# A Helical Minibinder on Inorganic Diphosphatase

## The starting pose

The target is an inorganic diphosphatase from Chitinophagaceae, an enzyme family that splits pyrophosphate into two phosphates; the sequence shown may be one domain of it. The binder is a helical minibinder of 86 residues.

Target sequence: MQTIEVVIESPRATQAKFKFDPKSKLFKLSRLLPLGMVFPYDFGFIPGTVGEDGDPLDALVLSEFGSFTGAHLTCRVIGALKAVQGKEGKKGVRNDRYFCIPAGSITYSTIENIDQLGKEHHKQIEEFFINYNKVDGKIFSCLGTADAEKAIKMIKKGSR

Starting binder sequence: GKKLTAKEFEKKLEEIAKKAKGKEPATKEFLEKILSRMVENGFMSESRAKKMKEFAEKYEMSEENFVNMARSQVQIAEFERELRKQ

The predicted pose of the binder on its target:
């Protein structure tokens, strides 16, 4: 199973959204999530990639601990939530969420594909991102999922 | 001794990261050395340093990756300190 590197910006269970600024090489507070909302998993990016929005591809990492902002983790890719993000009345851009598991995870060692997490789990993550984007005045539209093999190909297409 | 500012400490960590080579996991001694200095300089509690050490060991982080994570924690600690001032 192939691995990738993921850099964590906002650890699981934090209300604070941090974003890496490549110019300053600092993680800066972007915003706070609304009361009652926290990241359901570690949220970060896949270095060396570029998505349609010009930023690196986004990743969610199912870690056994809460992680730390700035952690670099070697991860297995298990799939992606495919999505489009945009403002109402404007053409949207692809804004997929890649699901990853740290290499050497014990808790998640038998999970190889995103569908093993179950339909209710997928729905909850979709609703998280719909609401997450709505508070920024953005529409997040889910297009379905990609399995691990497809997600790896999509990451390679985004690699630079 | 004299405690370093966040900027001085982060610069020293950056120098260490540039010297770090290889993909092998950082030794326990390396992790403890960096984390004890972070605690001594007031950038994290002993409890948080223990958790960060356990995290780095669990995921077998290299010296370079660990030091860069530590740089981020110093920056965040300084940011949080500024917020508490108002």
């Amino acid at each position: 199973m192939q691995t990738i590197e993921v850099v964590i910006e906002s650890p699981r269970a934090t209300q604070a959204k941090f974003k890496f600024d490549p110019k300053s090489k600092l993680f800066k507070l972007s915003r706070l999530l609304p009361l009652g909302m926290v990241f359901p998993y570690d949220f970060g990016f896949i270095p060396g990639t570029v998505g349609e929005d010009g930023d690196p591809l986004d990743a969610l990492v199912l870690s056994e601990f809460g992680s730390f902002t700035g952690a670099h983790l070697t991860c297995r890719v298990i799939g992606a939530l495919k999505a489009v993000q945009g403002k109402e009345g404007k053409k949207g851009v692809r804004n997929d969420r890649y699901f990853c598991i740290p290499a050497g995870s014990i808790t998640y060692s038998t999970i190889e594909n995103i569908d093993q997490l179950g339909k209710e789990h997928h729905k909850q993550i979709e609703e998280f991102f719909i609401n997450y984007n709505k508070v920024d005045g953005k529409i997040f539209s889910c297009l379905g999922t990609a399995d691990a093999e497809k997600a790896i190909k999509m990451i390679k297409k985004g690699s630079r | 001794g004299k405690k370093l500012t966040a900027k001085e400490f982060e610069k020293k960590l950056e120098e260490i990261a540039k010297k770090a080579k290889g993909k092998e996991p950082a030794t326990k001694e390396f992790l403890e050395k960096i984390l004890s200095r972070m605690v001594e300089n007031g950038f994290m509690s002993e409890s948080r340093a223990k958790k960060m050490k356990e995290f780095a060991e669990k995921y077998e982080m290299s010296e370079e990756n660990f030091v860069n994570m530590a740089r981020s924690q110093v920056q965040i600690a300084e940011f949080e300190r500024e917020l508490r001032k108002q």

Structures and outcomes alike are computed: a model scores predicted interfaces, and nothing here is measured.

Two of the binder's helices do the touching. On helix 3, Arg48 and Met52 lie against the target's Phe68, Phe55 reaches a largely nonpolar patch that includes Phe68, Ala71 and Leu73, and Lys58 forms a salt bridge with the target's Glu64. Tyr59 rests on the target's Leu73 and Pro102 and hydrogen-bonds to the backbone of Glu64. On helix 4, Met69 and Gln73 meet the Phe68 region, while Ser72, Gln75, Ile76 and Phe79 run along the target's Phe27, Leu26, Thr69 and Leu29.

Each step below swaps residues in the best design so far. A swap is carried forward only if the prediction improves.

## Helix 3 at Phe68 and Glu64

The first step makes three swaps on helix 3: glutamine in place of Lys51, arginine in place of Met52 and asparagine in place of Lys58. Lys51 only grazes the target's Phe68, Met52 sits firmly on it, and Lys58 pairs with Glu64 while covering Phe65.

As a result of these swaps, affinity is predicted to decrease greatly, and the starting design stays the best so far. The model cannot place the variant reliably, so its new contacts are unknown. One likely cost is arginine's charge where methionine offered a nonpolar surface to Phe68, but the three swaps cannot be separated.

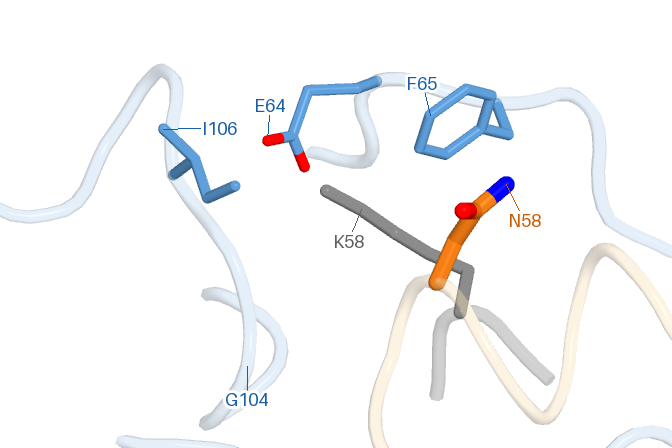
Asparagine in place of the binder's Lys58, with the old side chain gray, the new one orange, and the target's Glu64, Phe65, Gly104 and Ile106 blue. In every panel, a dashed line is a polar contact in that particular model; only those that persist from model to model count as bonds in the text.

## Helix 4 at Phe27

Next come valine in place of Ser72 and leucine in place of Glu80. Ser72 touches the target's Phe27; Glu80 has no steady contact with the target.

The sequence containing both swaps is predicted to bind the target far more tightly, and it becomes the best design so far. Val72 keeps Phe27 and adds the target's Thr69 and Gly70. Leu80 still has no steady contact, and the unchanged Tyr59 now also meets Gly104. Valine's larger nonpolar side chain probably suits Phe27 better than serine's small polar one, though leucine's share is unknown.

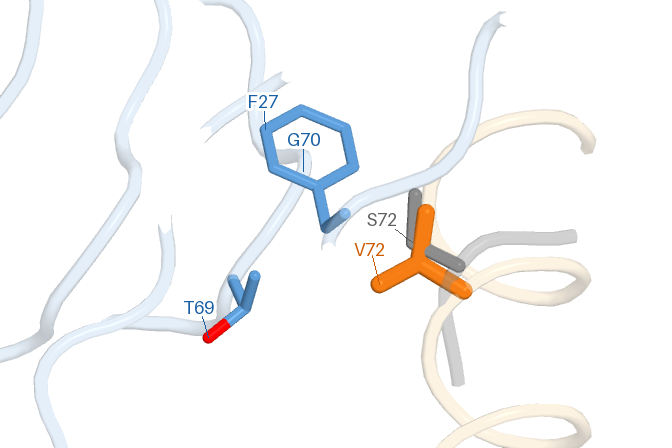
Valine in place of the binder's Ser72, shown with the target's Phe27, Thr69 and Gly70.

## Tyr59 and its neighbors

This step puts methionine in place of Arg48 and leucine in place of Tyr59. Arg48 covers the target's Phe68. Tyr59 packs against Leu73, Pro102 and Gly104 and hydrogen-bonds to the backbone of Glu64.

As a result of the paired swaps, affinity toward the target is predicted to be lost by a wide margin, so neither is kept. No trustworthy pose emerges for the variant. Leucine has neither tyrosine's aromatic ring nor its hydroxyl, a plausible handicap here, but methionine at 48 may share the blame.

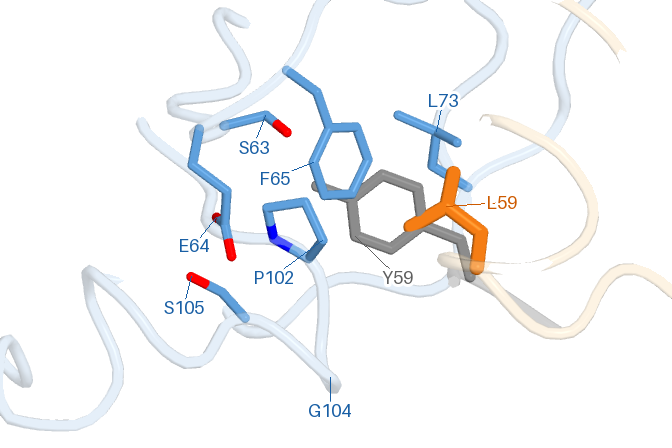
Leucine in place of the binder's Tyr59, near the target's Ser63, Glu64, Phe65, Leu73, Pro102, Gly104 and Ser105.

The following step pairs glutamate in place of Lys51 with arginine in place of Gln75. Both old residues make only slight contact, Lys51 with the target's Phe68 and Gln75 with its Leu26.

There is reason to expect that this pair makes binding to the target weaker, and the best design so far is unchanged. Glu51 still only grazes Phe68, whereas Arg75 now packs properly on Leu26. Tyr59 loses its contact with Gly104. The contacts do not clearly explain the prediction; what they do show is that a fuller contact need not bring a better result.

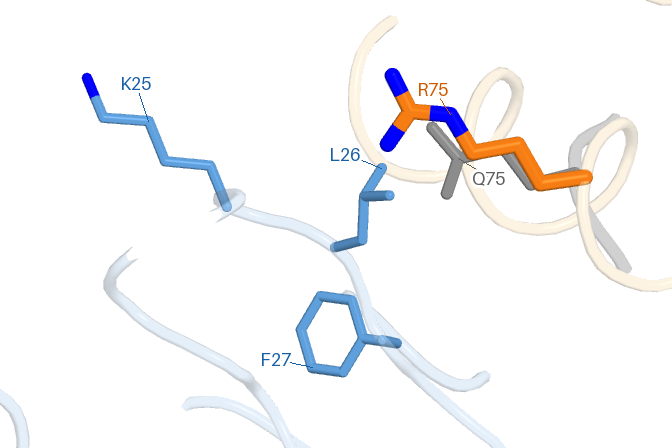
Arginine in place of the binder's Gln75, beside the target's Lys25, Leu26 and Phe27.

Three helix 3 residues change in the next step: alanine in place of Met52, leucine in place of Phe55 and leucine in place of Tyr59. Met52 lies on the target's Phe68, Phe55 spans Ser67, Phe68, Ala71 and Leu73, and Tyr59 holds the contacts described above.

When these swaps are introduced into the best design so far, binding to the target is predicted to decline sharply; none is retained. The variant's pose is too uncertain to read. Together the swaps remove two aromatic rings and shorten a third nonpolar side chain, which probably leaves the patch less well covered.

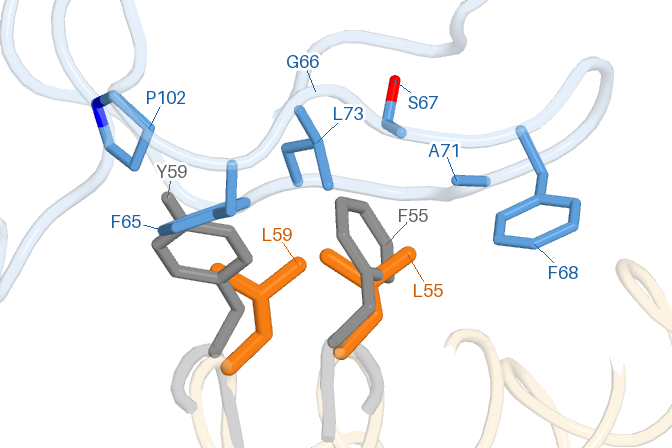
Leucine in place of the binder's Phe55 and leucine in place of its Tyr59, with the target's Phe65, Gly66, Ser67, Phe68, Ala71, Leu73 and Pro102.

Now phenylalanine stands in place of Tyr59, glutamate in place of Met61 and methionine in place of Phe79. Tyr59 is as before; Met61, in a loop, brushes the target's His72, and Phe79 packs on Leu29.

Against the best design so far, this variant loses heavily on predicted affinity, and the swaps are dropped. Again the model settles on no dependable pose. Phenylalanine preserves the ring but not the hydroxyl, so a lost hydrogen bond may contribute, alongside whatever the other two swaps do.

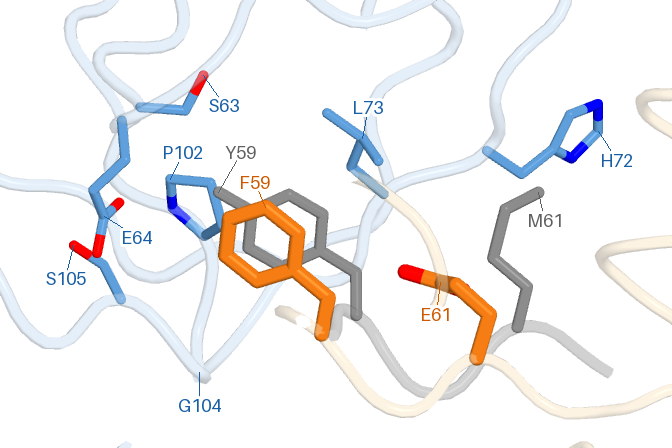
Phenylalanine in place of the binder's Tyr59 and glutamate in place of its Met61, near the target's Ser63, Glu64, His72, Leu73, Pro102, Gly104 and Ser105.

The next combination is tryptophan in place of Met52, methionine in place of Tyr59 and lysine in place of Val72. Met52 covers the target's Phe68, Tyr59 keeps its usual contacts, and Val72 touches Phe27, Thr69 and Gly70.

As a result of the three swaps, affinity is predicted to decrease greatly, and the best design so far stands. The variant's contacts cannot be assigned with confidence. Lysine's charge probably fits poorly against Phe27, but the trio offers no way to isolate it.

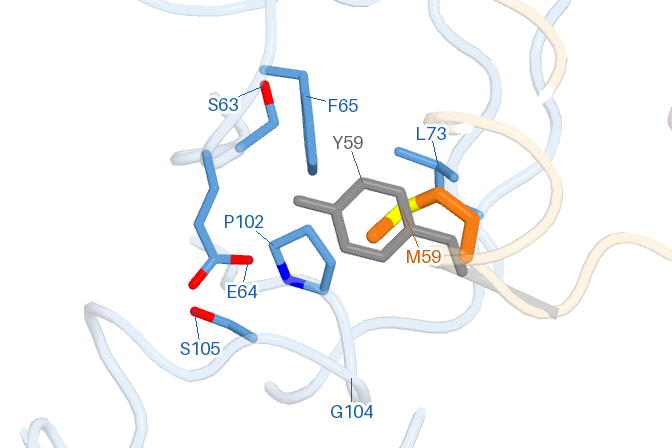
Methionine in place of the binder's Tyr59, laid onto the earlier design's pose, with the target's Ser63, Glu64, Phe65, Leu73, Pro102, Gly104 and Ser105.

## Position 72, helix 2 and the Phe68 face

Here glutamine goes in place of Lys33, methionine in place of Arg37 and serine in place of Val72. The two helix 2 residues have no steady contact with the target; Val72 meets Phe27, Thr69 and Gly70.

The sequence containing these swaps is predicted to bind the target far more loosely, so Val72 remains. Ser72 keeps Phe27 but loses Thr69 and Gly70, and Tyr59 leaves Gly104. Serine's smaller, polar side chain likely covers this surface less well. The helix 2 swaps gain no contact, yet their effect on the result remains open.

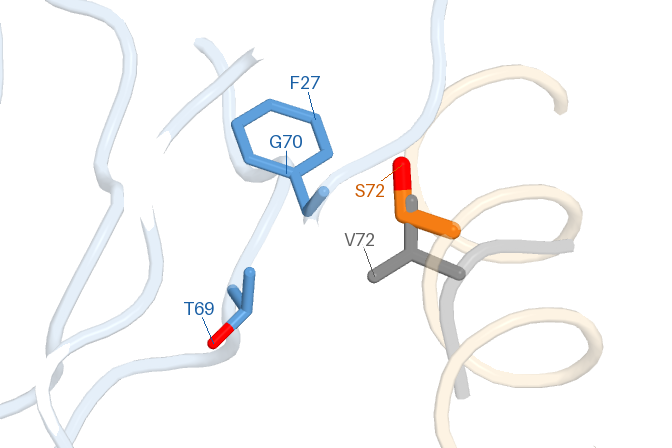
Serine in place of the binder's Val72, with the target's Phe27, Thr69 and Gly70.

Attention returns to helix 3 with leucine in place of Arg48 and asparagine in place of Glu54. Arg48 packs on the target's Phe68; Glu54 lightly touches Phe65.

As a result of this pair, affinity toward the target is predicted to be lost by a wide margin, and both old residues stay. Leu48 still covers Phe68, but Asn54 has no steady contact, and Tyr59 no longer reaches Gly104. Losing arginine's positive charge may matter, though the surviving Phe68 contact leaves much of the drop unexplained.

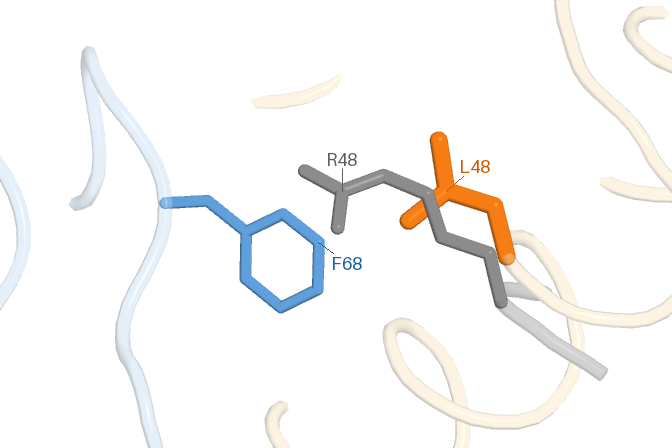
Leucine in place of the binder's Arg48, facing the target's Phe68.

The next trio is methionine in place of Arg48, glutamate in place of Met52 and isoleucine in place of Phe79. The first two old residues cover the target's Phe68, and Phe79 packs on Leu29.

There is reason to expect that this trio makes binding to the target much weaker; it is not carried forward. The predicted placement is unreliable. Glutamate's negative charge is probably a poor substitute for methionine's nonpolar surface, but it is only one of three candidates.

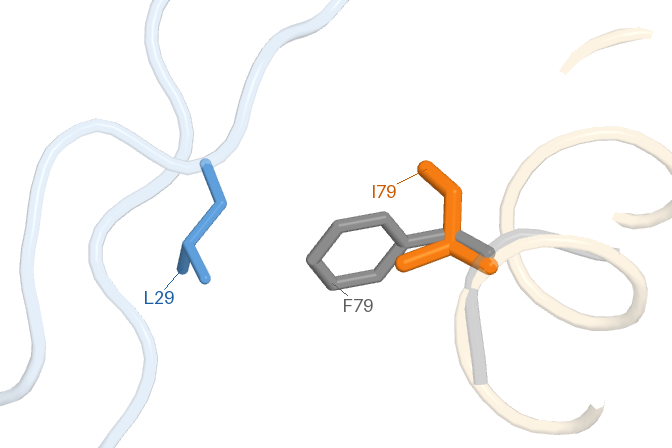
Isoleucine in place of the binder's Phe79, laid onto the earlier design's pose, with the target's Leu29.

Position 72 is tested again, with methionine in place of Leu31, serine in place of Val72 and glutamate in place of Leu80. Leu31 and Leu80 lack steady contact with the target, while Val72 holds Phe27, Thr69 and Gly70.

When these swaps are introduced into the best design so far, binding to the target is predicted to decline, and Val72 and Leu80 stay. Ser72 retains Phe27 and Thr69 but not Gly70; the other two gain nothing steady, and Tyr59 drops Gly104. Serine's reduced nonpolar surface is again a likely part of the cost.

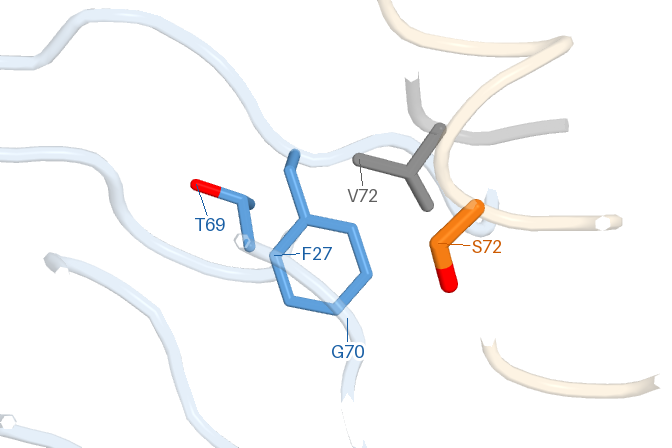
Serine in place of the binder's Val72, in the second combination to carry it, with the target's Phe27, Thr69 and Gly70.

## The end of helix 4 and the Phe65 edge

This step combines alanine in place of Glu54 with glutamine in place of Phe79. Glu54 grazes the target's Phe65, and Phe79 packs on Leu29.

Against the best design so far, the paired variant wins on predicted affinity and takes its place. Ala54 still only grazes Phe65. Gln79 hydrogen-bonds to the backbone of the target's Phe27 and Leu29, a likely benefit of a polar side chain beside exposed backbone. Tyr59 loses Gly104 here too, so that loss alone does not mark a poorer design.

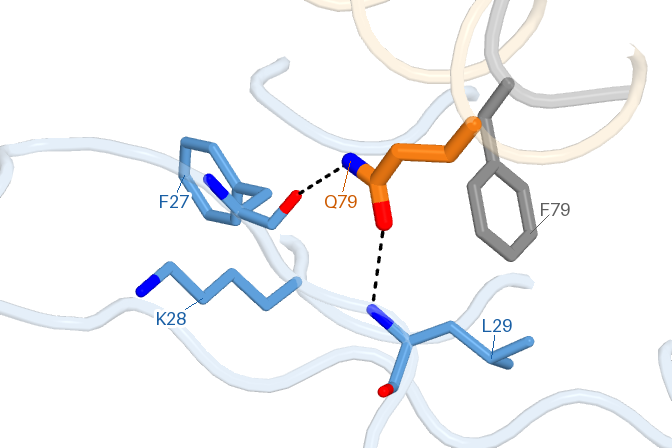
Glutamine in place of the binder's Phe79, with the target's Phe27, Lys28 and Leu29.

Next are glutamine in place of Lys51, histidine in place of Lys58 and valine in place of Ile76. Lys51 barely meets the target's Phe68. Lys58 pairs with Glu64, covers Phe65 and hydrogen-bonds to the backbone of Gly104. Ile76 packs on Phe18 and Thr69.

As a result of the three swaps, affinity is predicted to increase, giving a new best design so far. Gln51 and Val76 keep their predecessors' contacts; His58 keeps only Phe65. Arg48 gains a hydrogen bond to the backbone of Ser67, Gln79 adds packing on Leu29, and Leu80 reaches Phe18. Tyr59 loses its hydrogen bond to Glu64, and Val72 loses Gly70. The gains elsewhere may outweigh the lost salt bridge.

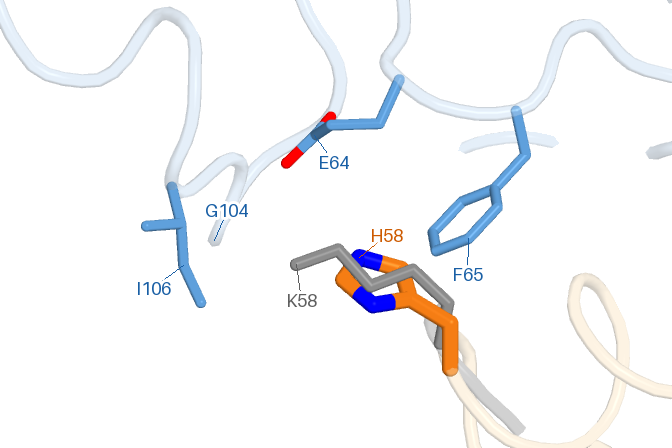
Histidine in place of the binder's Lys58, with the target's Glu64, Phe65, Gly104 and Ile106.

Another step sets valine in place of Phe55, glutamate in place of Gln73 and methionine in place of Leu80. Phe55 covers the target's Ser67, Phe68, Ala71 and Leu73; Gln73 packs on Phe68 and hydrogen-bonds to the backbone of Thr69; Leu80 lies on Phe18 and Leu29.

The sequence containing these swaps is predicted to bind the target far more loosely, and all three are rejected. Val55 gains Phe65 but loses Ala71 and Leu73, Glu73 loses its hydrogen bond, and Met80 makes only faint contacts. Arg48 also loses its bond to Ser67, despite new packing by Gln51 on Phe68 and Val72 on Gly70. Valine is probably too small to replace phenylalanine's coverage.

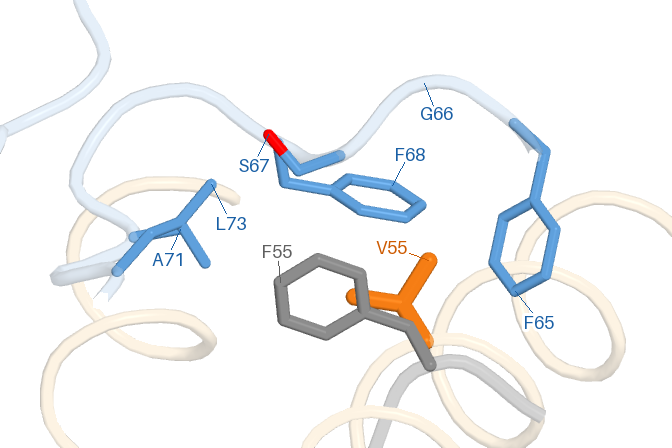
Valine in place of the binder's Phe55, with the target's Phe65, Gly66, Ser67, Phe68, Ala71 and Leu73.

The next swaps are tyrosine in place of Ala54, isoleucine in place of His58 and glutamate in place of Gln79. Ala54 and His58 pack on the target's Phe65; Gln79 packs on Lys28 and Leu29 and hydrogen-bonds to the backbone of Phe27 and Leu29.

As a result of this trio, affinity toward the target is predicted to be lost by a wide margin, so the best design so far is kept. Tyr54 holds Phe65, but Ile58 leaves it for a faint touch on Gly104, and Glu79 loses both hydrogen bonds. Arg48, Val76 and Leu80 each lose a contact as well. Tyr59 gains Ser63 and hydrogen bonds to Glu64, which evidently do not compensate. Replacing neutral glutamine with charged glutamate is a likely part of the cost.

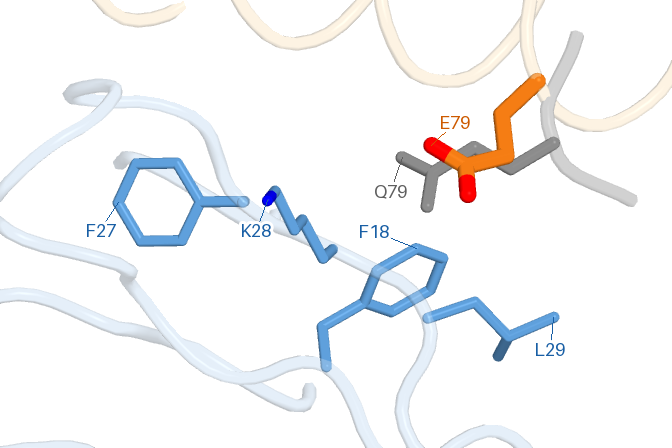
Glutamate in place of the binder's Gln79, with the target's Phe18, Phe27, Lys28 and Leu29.

## The whole interface

The best design overall is the one carrying glutamine at 51, alanine at 54, histidine at 58, valine at 72 and 76, glutamine at 79 and leucine at 80. It is predicted to bind far better than the starting design.

Final binder sequence: GKKLTAKEFEKKLEEIAKKAKGKEPATKEFLEKILSRMVENGFMSESRAKQMKAFAEHYEMSEENFVNMARVQVQVAEQLRELRKQ

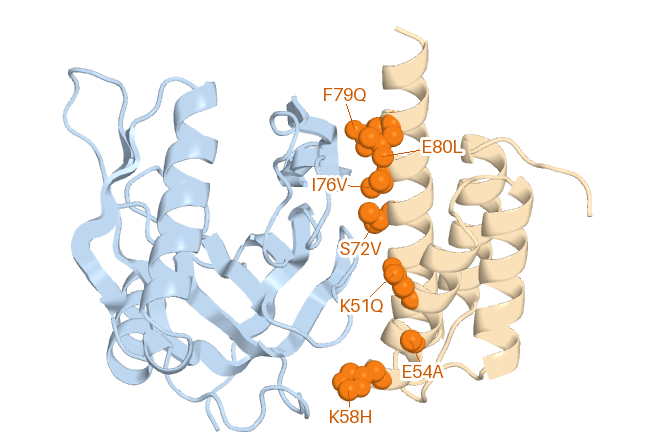
The whole final complex, with the target pale blue, the binder pale orange, and the side chains that differ from the start as orange spheres.

## What this target wants from a binder

The predictions favor a mostly nonpolar face with a few well-placed polar groups. On helix 3, Met52 and Phe55 cover the target's Phe68 patch, and every replacement tried at either position falls in a losing combination. Arg48 and Tyr59 also look worth keeping. Tyr59's hydrogen bond to Glu64 is not a reliable guide, however: it is absent from the best design and present in a losing one.

Near the target's Phe65, alanine at 54 and histidine at 58 belong to winning combinations. The salt bridge from Lys58 therefore seems dispensable in the right setting. Glutamine at 51 appears in both a losing and a winning group, a reminder that a swap's value depends on its company.

On helix 4, the predictions favor valine at 72 against Phe27, valine at 76 against Phe18 and Thr69, and leucine at 80 near Phe18 and Leu29. Neutral glutamine suits 73 and 79, where it can hydrogen-bond to the target's backbone. What to avoid is charge at 52, 72, 73 or 79, and smaller side chains at 55. Since every step combines swaps, these remain leanings about single positions, not proofs.